# Substitutions in a nanobody against a Bacillus helix-turn-helix regulator

The target, a helix-turn-helix transcriptional regulator from the Bacillus cereus group (possibly one domain of it): MNLLDINILRLPLNKQLVIKRLLSEDSQTFVAEKLNTSQNTISLFESGKAGIPDKSYAELIRYLYSDGTGESDAK

The starting binder, a 122-residue nanobody: QVQLQESGGGLVQAGGSLRLSCAKSGRTDGIITTGWFRQAPGKEREFVAAIIEAVDVTNYADSVKGRFTILRDKGMNTAYLQMNSLEPEDTAVYYCAAVAIVRGQGKVEVFWGQGTQVTVSS

Predicted complex (target, then binder):
């Protein structure tokens, strides 16, 4: 994904999360719930002051790179 | 819903400097990326510089690196392109562009200004 010739996929994961969250119009609290962690942890991660817990890594990757789920075909 | 207005273009001698401004108005709270493009006569529009504002990540075309700097004024919704050591090949119409969220639709839209002419004489 490019935003005016800036390749998002080459950025550190914390910066990718900021961008994806803004594009999705999601709050840090919502992302924290998705990643099974706290809002404070997300805030520190996004600002580069702390890493993401290992237990949350798989869900981070899913949040960043999953384009919808076909199994959520609710009307 | 985003309007962009460039200013600051003009005629300058080679080696000179200009600062372009891009005033943003309308629904500016959804803007993620601001950038500059240029188009010389008979050529395609080409990328010059951009910034993803929320993360302060910038990119520059190779032809302008070290000479051009993208700047911003957070309080006034204005972006700038500082152009130093100008060369005749920098002559073009310069366009400001912004990428903004389309609220509630999970997608973005690109908005363009009308352009400002920069002419660099030898």
């Amino acid at each position: 994904m490019n935003l005016l010739d800036i390749n998002i996929l080459r950025l550190p994961l914390n910066k990718q999360l900021v961008i994806k969250r803004l594009l999705s119009e999601d709050s840090q609290t919502f992302v924290a719930e998705k990643l099974n962690t706290s809002q404070n942890t997300i805030s520190l991660f996004e600002s580069g002051k702390a890493g993401i817990p290992d237990k949350s890594y798989a869900e981070l990757i899913r949040y960043l790179y999953s384009d919808g789920t076909g199994e959520s075909d609710a009307k | 819903q985003v309007q962009l207005q460039e200013s600051g273009g003009g005629l300058v001698q080679a080696g000179g400097s200009l600062r372009l401004s891009c005033a943003k108005s309308g629904r500016t709270d959804g803007i993620i990326t601001t950038g500059w493009f240029r188009q010389a006569p008979g050529k395609e529009r080409e990328f010059v510089a951009a910034i993803i504002e929320a993360v302060d990540v910038t990119n520059y075309a190779d032809s302008v690196k070290g000479r051009f700097t993208i700047l911003r004024d957070k309080g006034m919704n204005t972006a700038y392109l500082q152009m130093n050591s100008l060369e005749p090949e920098d002559t073009a119409v310069y366009y400001c562009a912004a990428v903004a969220i389309v609220r509630g639709q999970g997608k973005v839209e690109v908005f363009w200004g009308q352009g400002t002419q920069v002419t660099v004489s030898s």

The target site combined an N-terminal loop, including Leu3, Leu4, Asp5 and Ile6, with a helix bearing Lys15, Val18, Ile19, Leu22, Leu23 and Ser24, followed by Glu25. All structures and outcomes here were computed predictions, not assay results.

Each step made substitutions in the template, the best binder so far. Numbering is sequential along each chain and follows no antibody scheme.

## Step 1: threonine 33 to isoleucine, valine 57 to glutamate, glutamine 105 to arginine

Thr33 in CDR1 lay against target Leu3 and Leu4, Val57 in CDR2 met target Leu11 and Lys15, and Gln105 in CDR3 grazed target Glu25. The variant was predicted to underperform the template by a wide margin and could not be placed reliably. A charge beside target Leu11 may have been costly, but no substitution was tested alone.

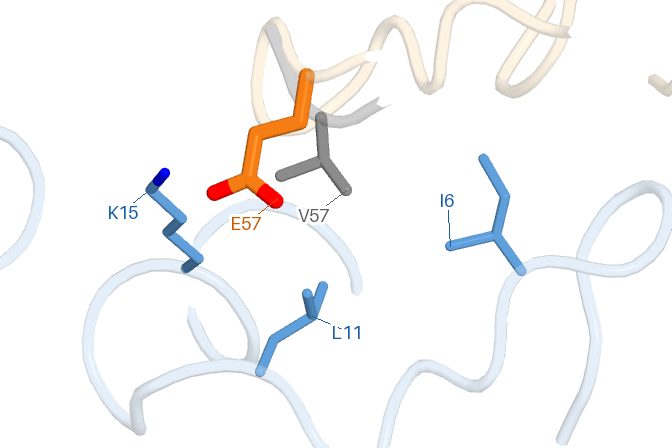
Valine 57 to glutamate, overlaid on the earlier pose near target Ile6, Leu11 and Lys15, with the old side chain gray, the new orange and target residues blue. In every panel, a dashed line is a polar contact in that particular model; a bond that most other predictions lack is treated as absent in the text.

## Step 2: alanine 97 to leucine, isoleucine 101 to serine, glycine 106 to serine

In CDR3, Ala97 brushed target Leu4, while Ile101 pressed against target Leu23 and Glu25, which Gly106 only skimmed. Predicted binding was far lower, with no dependable pose. Losing the hydrophobic Ile101 was one plausible cause.

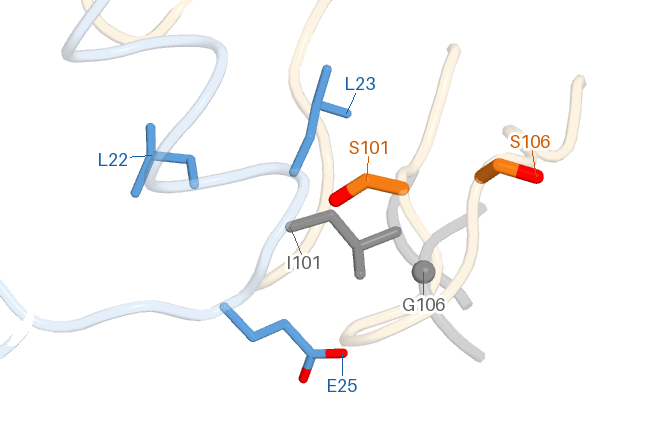
Glycine 106 and isoleucine 101 to serine, overlaid on the earlier pose near target Leu22, Leu23 and Glu25.

## Step 3: isoleucine 32 to leucine, valine 99 to aspartate, glycine 106 to lysine

Ile32 in CDR1 contacted target Leu23, Val99 in CDR3 contacted target Leu4, and Gly106 skimmed target Leu23 and Glu25. Predicted affinity went up, and this design became the template.

Leu32 now met target Leu3 and Leu22. Asp99 lay against target Leu3 and Leu4, hydrogen-bonding to the latter's backbone. Lys106 reached target Ser24 and formed a salt bridge with target Asp67. Binder Ile52 and Val108 also closed on target Leu3. Fuller burial of that leucine may have helped, though credit could not be assigned to any one substitution.

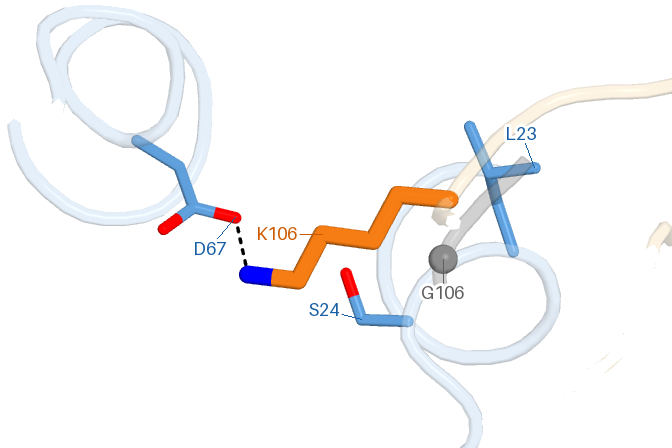
Glycine 106 to lysine, with target Leu23, Ser24 and Asp67.

## Step 4: alanine 54 to glycine, valine 55 to asparagine, lysine 106 to leucine

In CDR2, Ala54 grazed target Val18 and Leu22, and Val55 rested on target Lys15 and Val18. Lys106 engaged target Ser24 and Asp67. Once these substitutions were in, computed affinity was far lower and the pose uncertain. Reduced hydrophobic cover on the helix or the lost charge could have contributed.

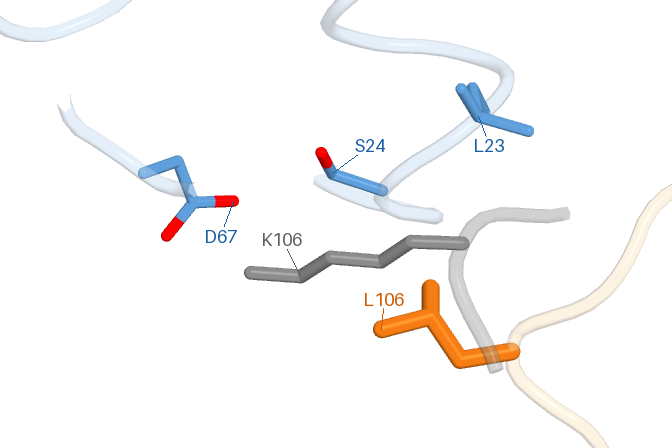
Lysine 106 to leucine, overlaid on the earlier pose near target Leu23, Ser24 and Asp67.

## Step 5: isoleucine 101 to methionine

Ile101 sat against target Leu23 and Glu25. Carrying methionine, the binder was expected to attach less firmly. Both contacts survived, but binder Gly104 lost its backbone hydrogen bond to target Glu25, and Val108 left target Leu3. The stiffer, beta-branched isoleucine may have held CDR3 in better shape.

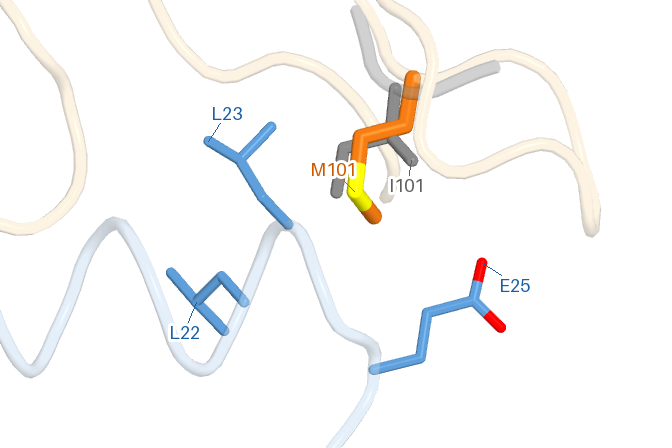
Isoleucine 101 to methionine, with target Leu22, Leu23 and Glu25.

## Step 6: leucine 32 to proline

Leu32 spanned target Leu3 and Leu22. Proline's predicted effect on binding was unfavorable. It reached only target Leu3, from which binder Ile52 and Val108 withdrew. Its short ring probably could not bridge loop and helix, and may have distorted CDR1.

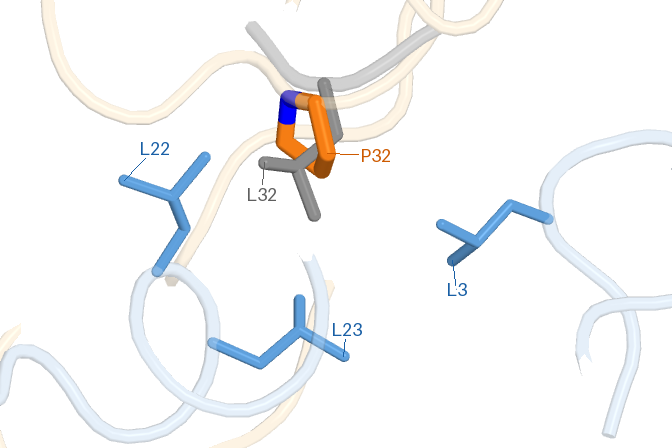
Leucine 32 to proline, with target Leu3, Leu22 and Leu23.

## Step 7: aspartate 99 to leucine

Asp99 touched target Leu3 and Leu4 and hydrogen-bonded to the Leu4 backbone. The leucine variant was predicted to fall far short of the template. It touched both leucines without that bond, while binder Ala50, Val57 and Ala97 lost target Ile6, Lys15 and Leu4, respectively. Such scattered losses suggested that the binder had shifted.

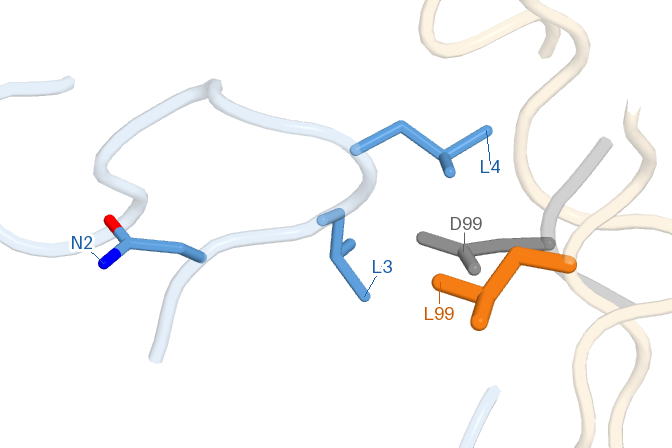
Aspartate 99 to leucine, with target Asn2, Leu3 and Leu4.

## Step 8: isoleucine 101 to leucine

Ile101 contacted target Leu23 and Glu25. For its isomer, modelled binding was lower. Leu101 kept only target Leu23, binder Lys106 left target Ser24, and the Gly104 hydrogen bond vanished again. As with methionine, hydrophobicity without beta-branching seemed insufficient.

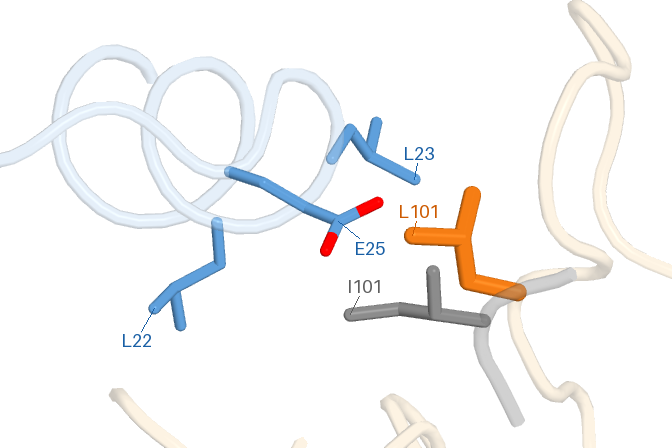
Isoleucine 101 to leucine, with target Leu22, Leu23 and Glu25.

## Step 9: aspartate 99 to tyrosine

Asp99 supplied packing against target Leu3 and Leu4, plus its hydrogen bond. With tyrosine, predicted affinity stayed about level, and the template was retained. Tyr99 touched both leucines without the bond, so losing that bond could not alone explain step 7. The aromatic ring may have compensated where leucine could not.

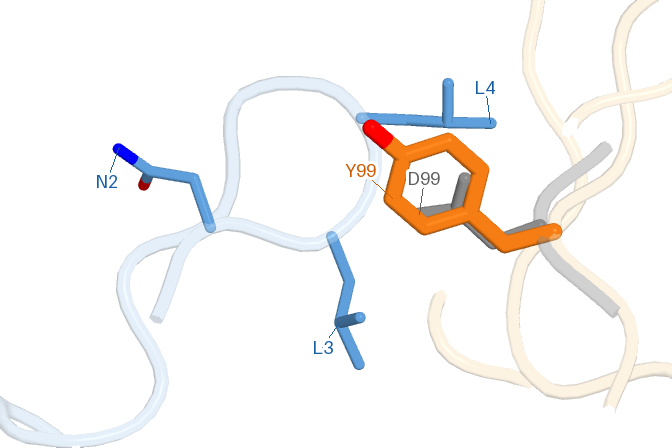
Aspartate 99 to tyrosine, with target Asn2, Leu3 and Leu4.

## Step 10: glycine 30 to serine

Gly30 in CDR1 had no consistent contact with the target. With serine in place, predicted affinity was higher, and the substitution joined the template. Ser30 made no lasting contact either, so contacts did not explain the gain. Serine might have restrained a flexible loop.

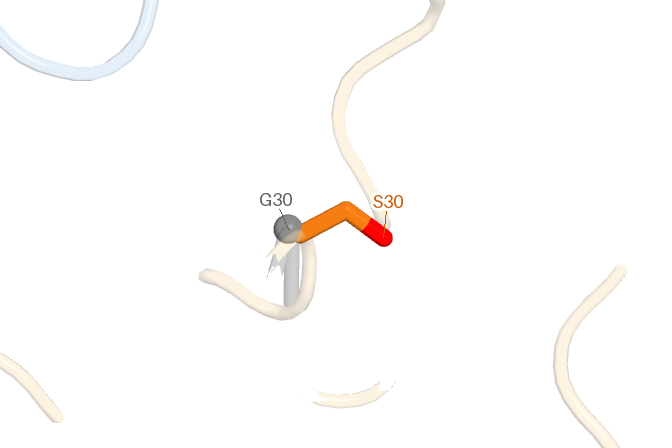
Glycine 30 to serine, with no target residue close enough to draw.

## Step 11: glycine 35 to tyrosine

Gly35 in CDR1 lightly touched target Leu4. Carrying tyrosine, the binder was predicted to attach much less firmly. Tyr35 met target Leu3 and Leu4 and hydrogen-bonded to the Leu4 backbone, but binder Thr33 lost both leucines and Val57 lost target Lys15. The ring apparently made its contacts by displacing existing ones.

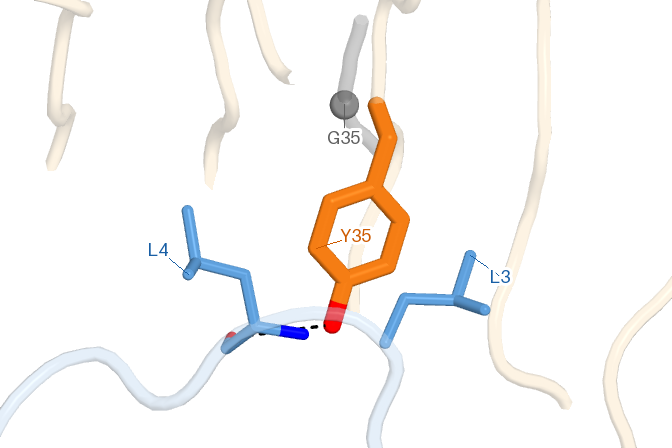
Glycine 35 to tyrosine, with target Leu3 and Leu4.

## Step 12: valine 108 to threonine

Val108 in CDR3 rested on target Leu3. The computed effect on binding was roughly nil, and valine stayed. Thr108 only grazed target Leu3 and Leu23, and binder Asp99 lost its hydrogen bond. A new contact between binder Val110 and target Leu4 perhaps offset the losses.

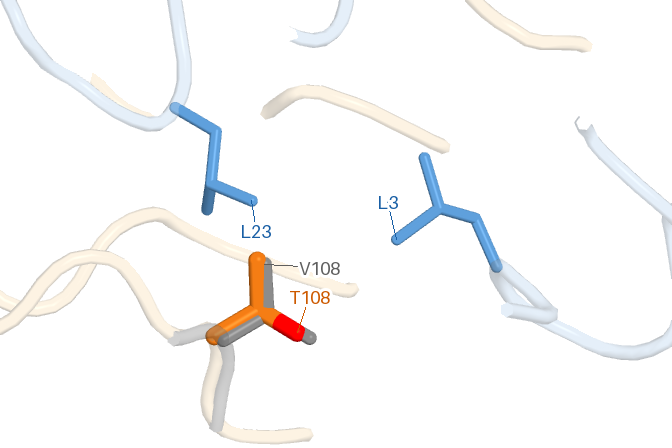
Valine 108 to threonine, with target Leu3 and Leu23.

## Step 13: lysine 107 to arginine

Lys107 in CDR3 skimmed target Leu23. The arginine variant roughly matched the template in predicted binding and was not kept. Contacts were unchanged, consistent with exchanging similar charges at the interface's edge.

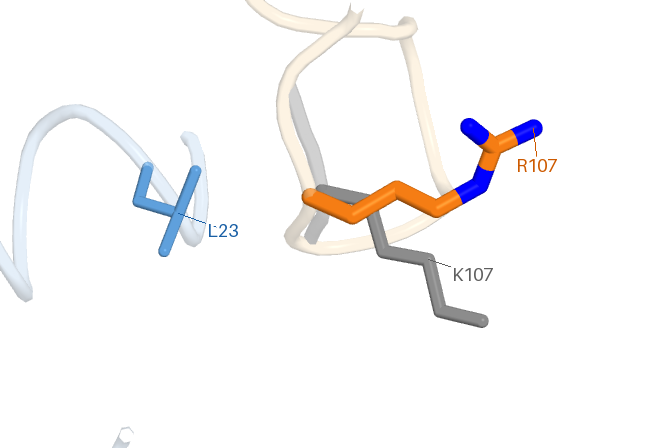
Lysine 107 to arginine, with target Leu23.

## Step 14: alanine 54 to valine

Ala54 just reached target Val18 and Leu22. For valine, predicted binding was about steady, so alanine remained. Val54 packed against both residues, and the backbone of binder Val55 gained a hydrogen bond to target Lys15. The contacts did not reveal why this brought no clear benefit.

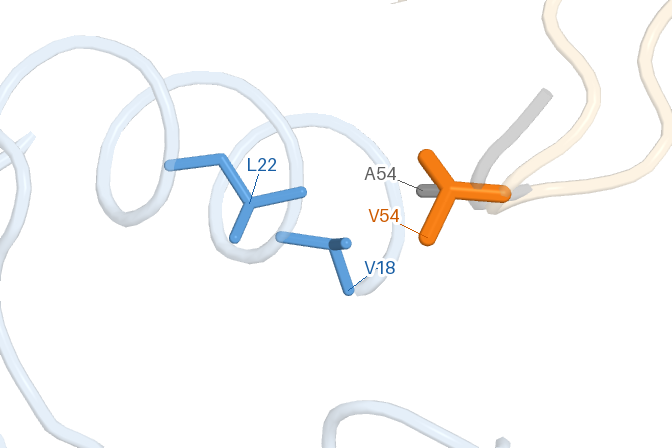
Alanine 54 to valine, with target Val18 and Leu22.

## Step 15: threonine 33 to glutamate

Thr33 lay against target Leu3 and Leu4. Predicted affinity dropped sharply. Glu33 kept only target Leu4, and binder Leu32, Ile52 and Val108 all lost target Leu3. A longer, charged side chain probably disrupted this hydrophobic cluster.

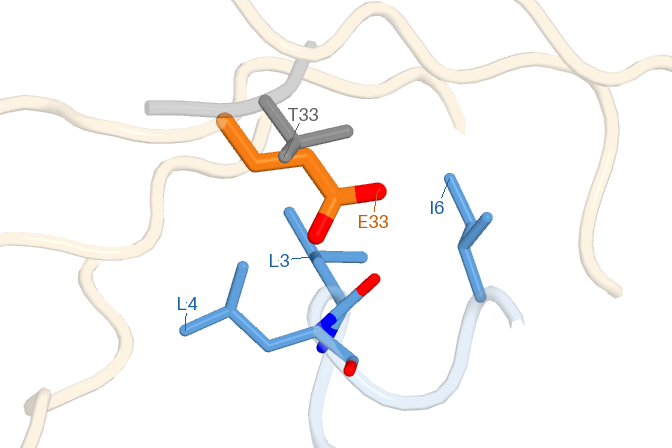
Threonine 33 to glutamate, with target Leu3, Leu4 and Ile6.

## Step 16: leucine 32 to tryptophan, threonine 33 to valine, glycine 35 to isoleucine

Leu32 met target Leu3 and Leu22, Thr33 met target Leu3 and Leu4, and Gly35 brushed the latter. With all three substitutions, computed affinity was far lower, and no trustworthy pose emerged. The combined bulk may have crowded out the target loop.

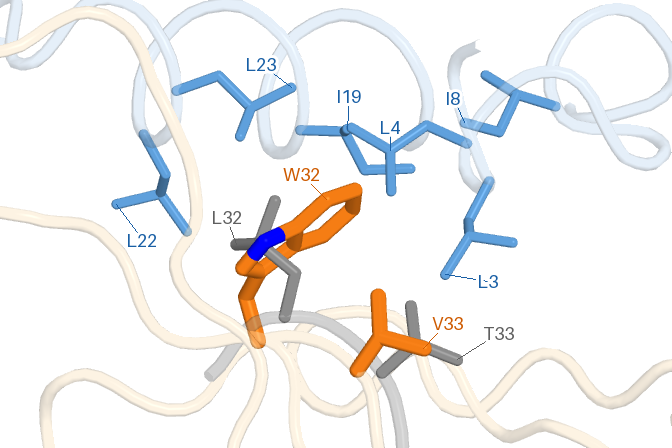
Leucine 32 to tryptophan and threonine 33 to valine, with target Leu3, Leu4, Ile8, Ile19, Leu22 and Leu23.

## Step 17: threonine 33 to serine

Thr33 touched target Leu3 and Leu4. Carrying serine, the binder was expected to attach more firmly, and it became the template. Ser33 touched only target Leu4, as glutamate had, but the surrounding contacts survived. Removing a methyl group may have eased crowding without adding charge.

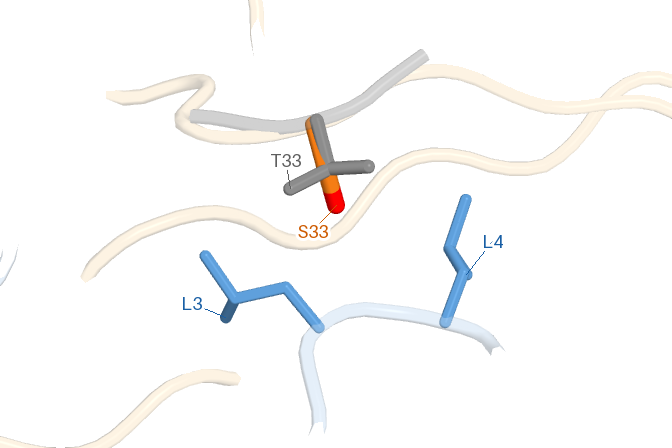
Threonine 33 to serine, with target Leu3 and Leu4.

## Step 18: threonine 34 to methionine, alanine 54 to methionine, lysine 106 to leucine

Thr34 in CDR1 grazed target Leu4, and Ala54 grazed target Val18 and Leu22. Lys106 rested on target Ser24, by now without its salt bridge. The predicted effect on binding was strongly unfavorable.

Met34 still scarcely reached the target, and Met54 took over target Leu22 from binder Leu32. Leu106 made only glancing contacts, and binder Ile101 and Gly104 lost target Glu25. Competition for target Leu22 and a loosened CDR3 were both possible causes.

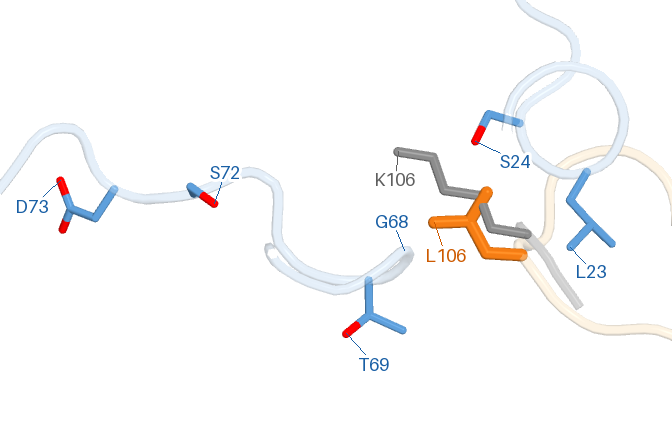
Lysine 106 to leucine, with target Leu23, Ser24, Gly68, Thr69, Ser72 and Asp73.

## The resulting design

The best design came from step 17 and was predicted to bind far better than the start. It carried glycine 30 to serine, isoleucine 32 to leucine, threonine 33 to serine, valine 99 to aspartate and glycine 106 to lysine.

Its sequence: QVQLQESGGGLVQAGGSLRLSCAKSGRTDSILSTGWFRQAPGKEREFVAAIIEAVDVTNYADSVKGRFTILRDKGMNTAYLQMNSLEPEDTAVYYCAADAIVRGQKKVEVFWGQGTQVTVSS

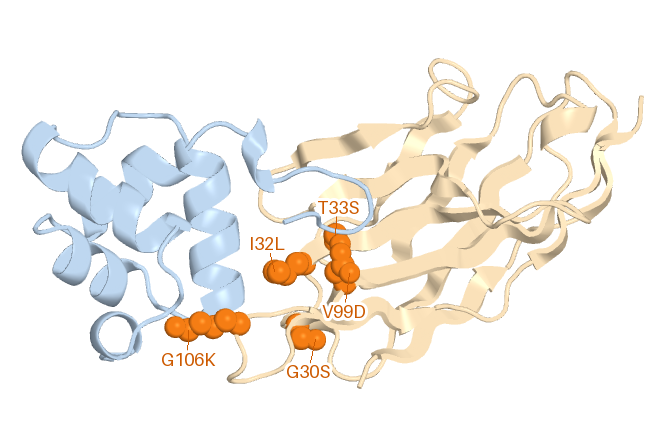
The final complex, with the target pale blue, the binder pale orange and side chains that differ from the start as orange spheres.

## What this target wants from a binder

The predictions favored enclosing target Leu3 and Leu4 without crowding them. On the binder, that meant leucine at 32 to bridge loop and helix, a small neutral serine at 33 and glycine at 35. Position 99 accepted aspartate or tyrosine, and serine was preferred to glycine at 30, outside the contact surface.

Binder Phe37, Phe47, Ala50 and Asn59 also held the target loop, while hydrophobic Ile52, Val55 and Val57 reached the helix, although none was varied alone. At the helix's end, the predictions favored binder Ile101, with the Gly104 backbone bonded to target Glu25. Lys106 accompanied the better designs, but its contribution was never isolated. Binder positions 54, 107 and 108 tolerated conservative substitutions.

The predictions disfavored proline at 32, glutamate at 33, bulk at 35, leucine at 99, and methionine or leucine at 101. Preserving the existing packing generally seemed to matter more than adding contacts.